# Reshaping a minibinder against the S1 domain of exoribonuclease 2

The starting design was a 94-residue helical minibinder that laid its third and fourth helices against the S1 motif domain of exoribonuclease 2 from Yersinia pestis bv. Antiqua. All structures and binding outcomes here were computed, not measured.

Target sequence: DTRFTAEIIDITRGGLRVRLLDNGAVAFIPAPFIHAVRDEVVCSQETGTVQIKGETVYSQSDKIEVRIAEVRMETRNVIARPV

Starting design: SREREREREREREELRKFFRKLRSLVKGSKKGRKAFKKERKRLEKKMKKGKFTKTDLNDAAFEVEKAGNLSKAEYTQLLPHIFAAGAAAEAANQ

Helix 3 supplied the acidic contacts: binder D59 and E63 paired with target R13, and binder E65 with target R38. Alongside them, binder N58 rested on target F28, and binder F62 on target G14 and A31. On helix 4, Y75 covered target P30, P32 and F33, L79 met target I79, and F83 lay across target R72, T75, N77 and I79.

## 1. N58L/D59Y

N58L/D59Y probably impaired binding, according to the prediction. On helix 3, N58 had leaned on target F28, while D59 had formed a salt bridge with target R13 and a hydrogen bond to the target's G14 backbone. The variant could not be placed reliably. Losing the aspartate's contacts was a plausible cause, although the leucine may have contributed. The starting design remained the working design.

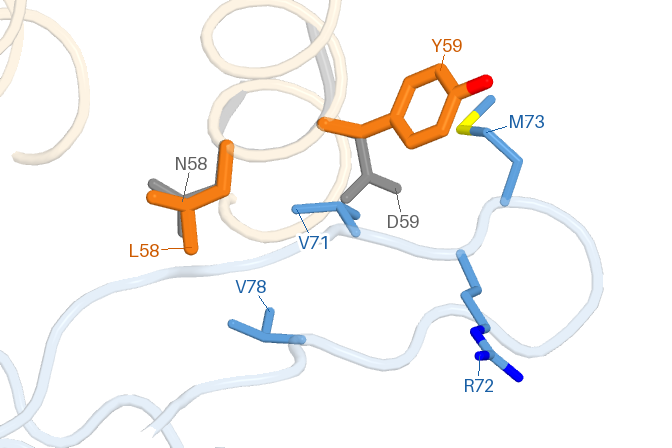
N58L/D59Y near target V71, R72, M73 and V78, with the old binder laid onto the new pose, old side chains in gray, new ones in orange and target residues in blue. Only one of the repeated predictions is pictured each time, with dashes for its possible hydrogen bonds; the discussion ignores those that don't recur across predictions.

## 2. L79K

L79K made predicted binding weaker and was dropped. The leucine on helix 4 had made a hydrophobic contact with I79 on a target strand. No trustworthy pose emerged for the lysine variant, so it is only an inference that a charged side chain suited this nonpolar spot poorly.

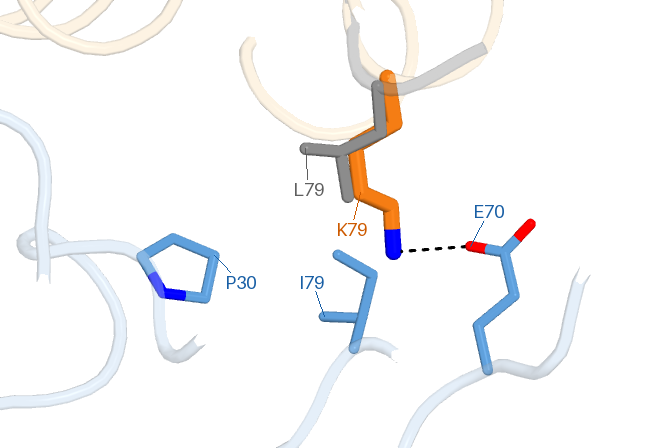
L79K beside target P30, E70 and I79.

## 3. D59F/Y75F

D59F/Y75F was flagged for a possible loss of predicted affinity. Binder D59 had held the target's R13–G14 loop, and binder Y75 had covered target P30, P32 and F33. The new binding mode was uncertain. Replacing a carboxylate with a ring seemed more disruptive than removing a hydroxyl, but this variant could not separate the two. Neither change was kept.

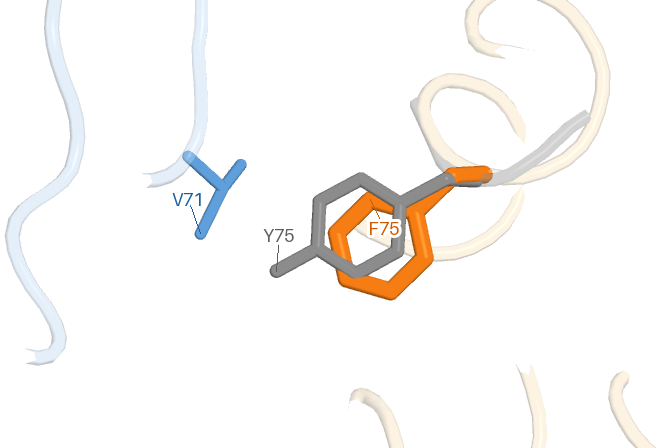
Y75F near target V71, with the old binder superimposed on the new pose.

## 4. N58H/K72E

In the N58H/K72E variant, modelled binding was far stronger than in the working design. Binder H58 lay against target F28, as the asparagine had. On helix 4, K72 had only grazed target P32, H35 and A36, whereas E72 packed against target F33 and formed a salt bridge with target R81. Binder P80 eased off target R72.

The new charge pair was an attractive explanation, though histidine may also have offered target F28 a better stacking partner. Both changes were carried forward.

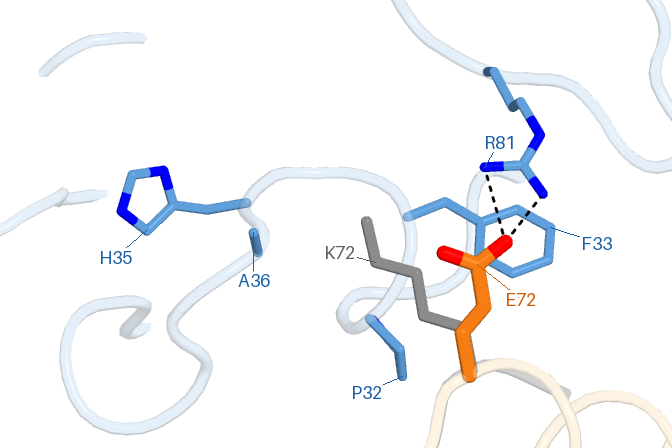
K72E among target P32, F33, H35, A36 and R81.

## 5. D59E/Y75F

Checked computationally, D59E/Y75F looked like a slight upgrade. Binder E59 made a salt bridge to target R13, which D59 lacked in the working design, but gave up the hydrogen bond to the target's G14 backbone. Binder F62 also lost touch with that glycine. Binder F75 still covered target P30, P32 and F33, so that packing apparently needed only the ring. The pair entered the working design.

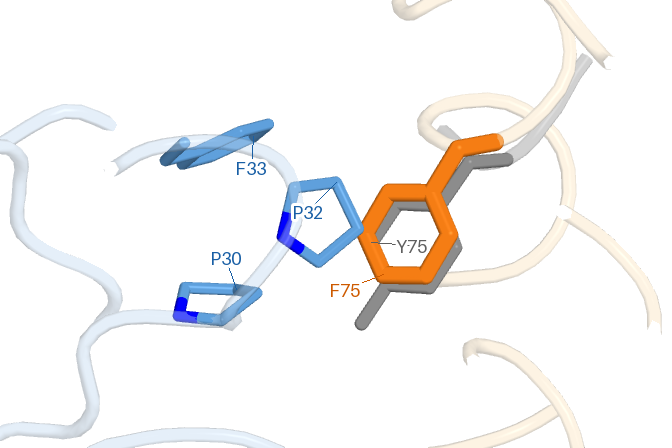
Y75F against target P30, P32 and F33.

## 6. E59D/E65S/F75Y

By prediction, E59D/E65S/F75Y probably improved binding, and it became the working design. Binder D59 and F62 regained their contacts with target G14, and binder Y75 sat on target P30 and P32, no longer on F33. On helix 3, E65 had touched target P32 and paired with target R38, while S65 scarcely reached the arginine.

Because two changes were reversions, this design differed from variant 4 only by E65S, which pointed to the serine as the useful change. The contacts did not explain why surrendering a salt bridge helped.

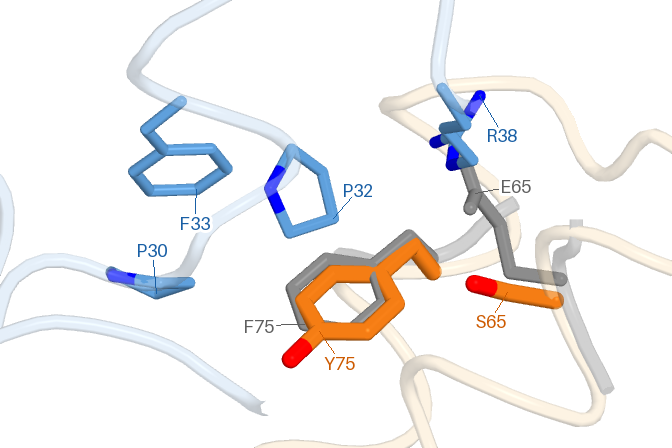
F75Y and E65S with target P30, P32, F33 and R38.

## 7. R42W/P80W

R42W/P80W raised a flag for a possible large loss in computed affinity and was discarded. On helix 2, W42 removed a positive charge near target R13 but made little contact itself. On helix 4, W80 pressed against target E70 and R72, where proline had only brushed the arginine.

Elsewhere, binder K66, E72 and Y75 lost their packing against target R38, F33 and P30, respectively. The added bulk may have shifted the binder on its site.

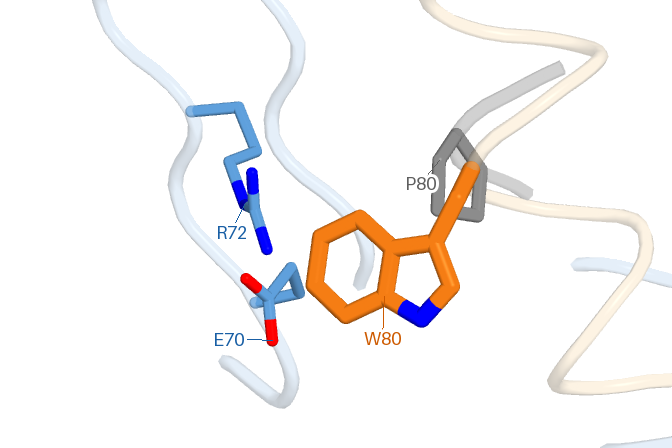
P80W beside target E70 and R72.

## 8. F62I/K66D

With F62I/K66D, the predicted hold on the target was weaker than in the working design. On helix 3, F62 had spanned target G14, A31, P32, R38 and V41, and the smaller isoleucine fell short of the last two. Binder D66 traded the lysine's packing against target R38 and D39 for salt bridges with target R13 and R38.

Hydrogen bonds from binder K54 to target N77 and from the binder's L70 backbone to target R38 also disappeared. The new charge pairs apparently could not compensate, and both changes were set aside.

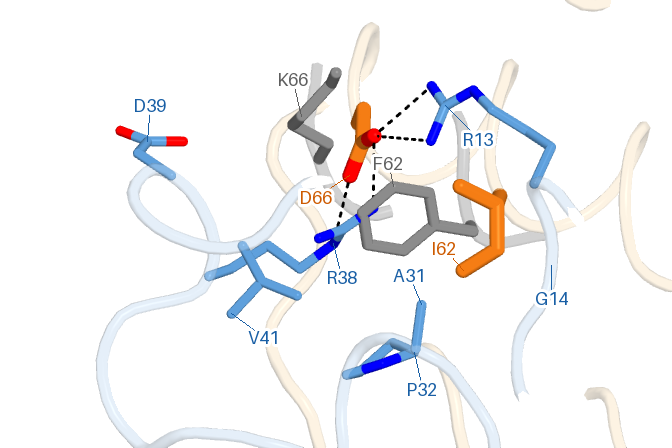
F62I/K66D among target R13, G14, A31, P32, R38, D39 and V41.

## 9. E72Q/F83H

In the calculation, E72Q/F83H looked like a large downgrade, and it was not retained. Binder Q72 hydrogen-bonded to target R81 and the target's P32 backbone, but lost the salt bridge and the packing against target F33. Binder H83 kept target T75, N77 and I79 while releasing target R72. Neutralizing the glutamate may have been costly, though the histidine's share remained unknown.

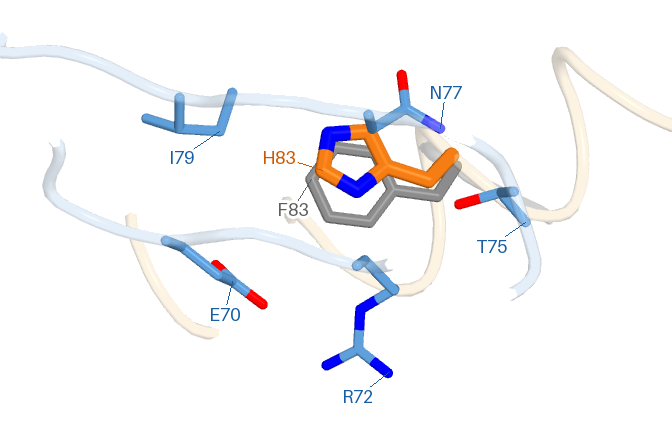
F83H with target E70, R72, T75, N77 and I79.

## 10. D59E/F83S

D59E/F83S probably impaired modelled binding slightly, so the working design stood. Binder E59 again exchanged the hydrogen bond to target G14 for a salt bridge with target R13. Binder S83 lost much of the ring's packing but still touched target N77 and hydrogen-bonded to target T75. The small penalty suggested that this partly polar patch could accommodate a small polar residue.

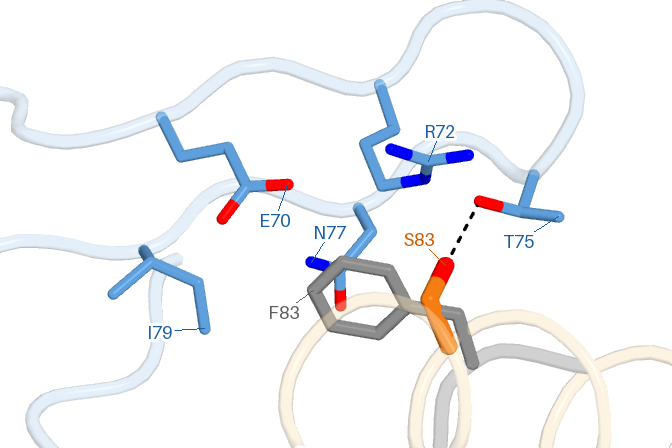
F83S facing target E70, R72, T75, N77 and I79.

## 11. K54Q/F83N

K54Q/F83N registered as possibly neutral for predicted affinity and was not adopted. On helix 3, Q54 preserved the lysine's hydrogen bond to target N77. Binder N83 packed only against that same asparagine. Unless the glutamine masked a loss, the broad footprint of binder F83 was worth less than it appeared.

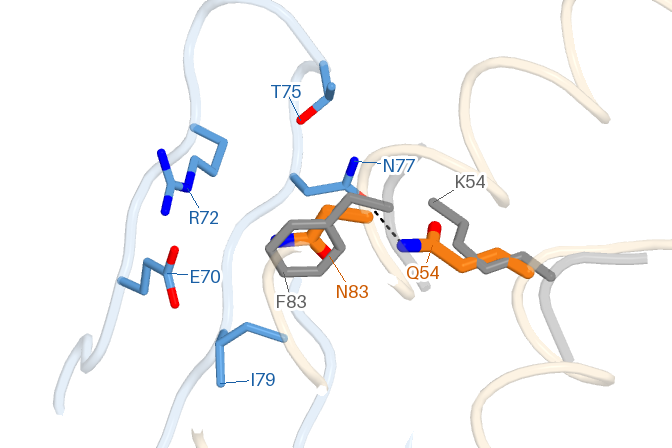
K54Q/F83N near target E70, R72, T75, N77 and I79.

## 12. K54L/L79N

K54L/L79N made computed binding weaker, and neither change survived. Binder L54 had no side-chain group to hydrogen-bond with target N77, and binder N79 only skimmed target F33, E70 and I79, where leucine had packed against the isoleucine. Either loss could have mattered, but together with variant 2 the result suggested a preference for a nonpolar residue at binder position 79.

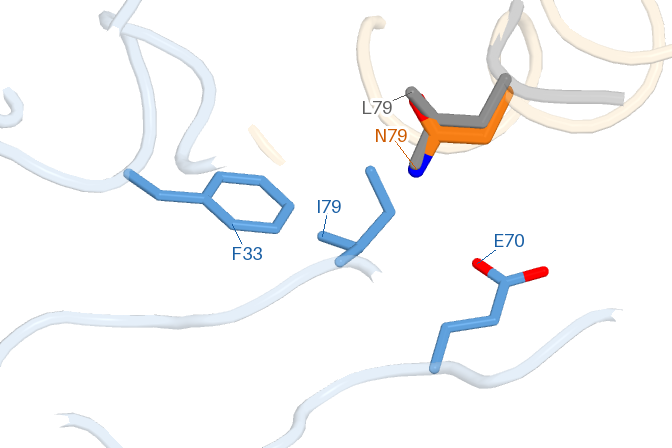
L79N near target F33, E70 and I79.

## 13. E72Y

The prediction flagged E72Y as a possible affinity loss, and the glutamate stayed. Binder Y72 still lay against target F33, but met target R81 through a hydrogen bond instead of a salt bridge. Binder Y75 and T76 gained packing with target F33, and binder E90 paired with target R76, yet these were not enough. This single change was the clearest sign that the negative charge opposite target R81 mattered.

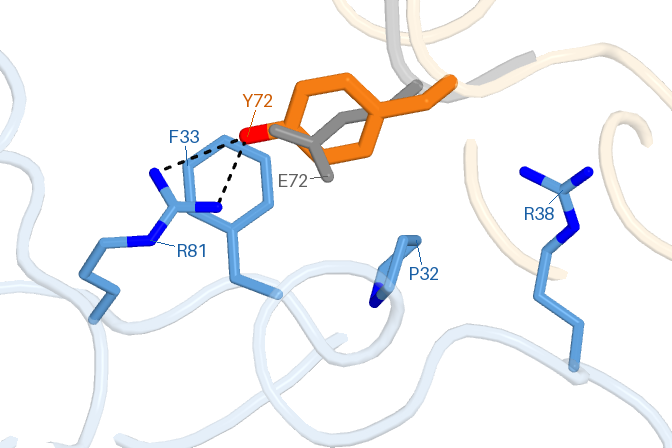
E72Y with target P32, F33, R38 and R81.

## 14. F19L/G28K/F52L

In the F19L/G28K/F52L variant, predicted binding was about as strong as in the working design, which stayed in place. Binder position 19 lay in helix 1, and positions 28 and 52 in loops. None made a lasting contact with the target before or after, which probably accounted for the result.

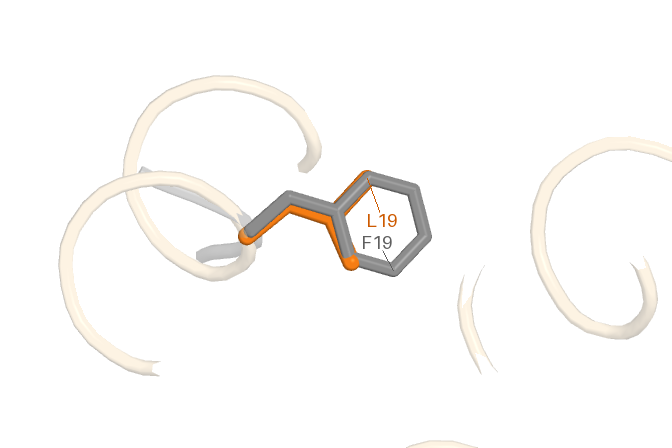
F19L, with no target residue near enough to be drawn.

## 15. H58Y/F62I/F83H

Modelled together, H58Y/F62I/F83H looked like a large downgrade and were left behind. Binder H58 had rested on target F28, binder F62 on the surface around target A31, and binder F83 on the patch around target N77. Without a dependable pose, the damage could not be located, although F62I and F83H had each appeared in an earlier unfavorable variant.

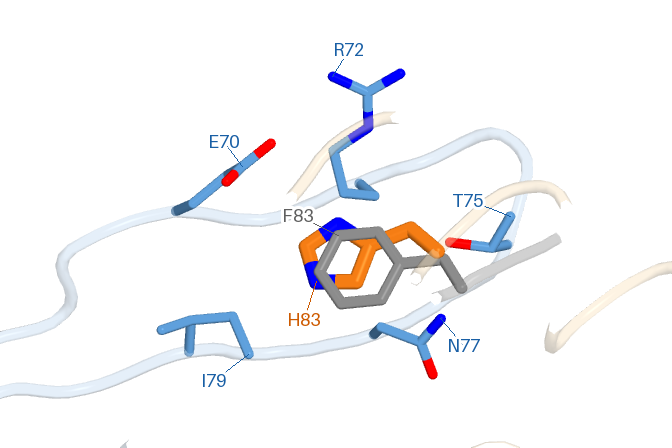
F83H alongside target E70, R72, T75, N77 and I79.

## 16. K54E

K54E probably improved predicted binding slightly and was kept. Binder E54 hydrogen-bonded to target N77, as lysine and glutamine had, and binder P80 settled back against target R72. An acid may have suited the neighborhood of target R17 better than a base, although no salt bridge appeared there.

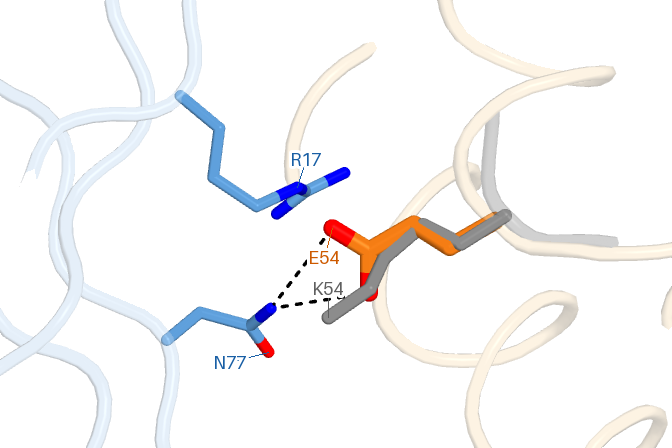
K54E beside target R17 and N77.

## The final design and what the target wants

The best design overall was variant 16, which carried K54E/N58H/E65S/K72E relative to the start. It was predicted to bind far better than the starting design, with a confidently modelled interface.

Final design: SREREREREREREELRKFFRKLRSLVKGSKKGRKAFKKERKRLEKKMKKGKFTETDLHDAAFEVSKAGNLSEAEYTQLLPHIFAAGAAAEAANQ

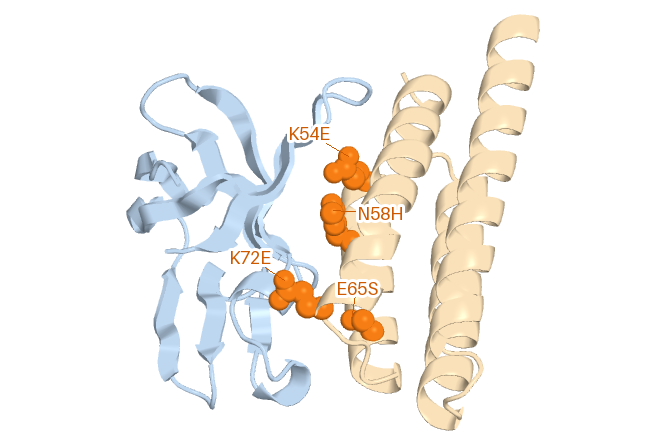
The whole final complex, with the target in pale blue, the binder in pale orange and side chains that differ from the start as orange spheres.

The predictions favored well-placed acids against this arginine-rich surface: glutamate at binder position 72 opposite target R81, and aspartate or glutamate at binder position 59 against target R13. Binder position 54 did best with a hydrogen-bonding partner for target N77, with glutamate slightly ahead. More acid was not always better. Binder position 65 preferred serine, which hydrogen-bonded to target R38 in the final model, and the variant bearing binder D66 fared worse despite its salt bridges.

For packing, the predictions favored keeping binder H58 on target F28, binder F62 near target A31, an aromatic ring at binder position 75 over the target's prolines, and leucine at binder position 79, though most of that evidence came from combined changes. Binder position 83 kept phenylalanine but appeared to tolerate serine or asparagine. The models argued against removing the charge at binder positions 59 or 72, making position 79 polar, adding tryptophans at 42 and 80 together, and the combinations containing F62I or F83H.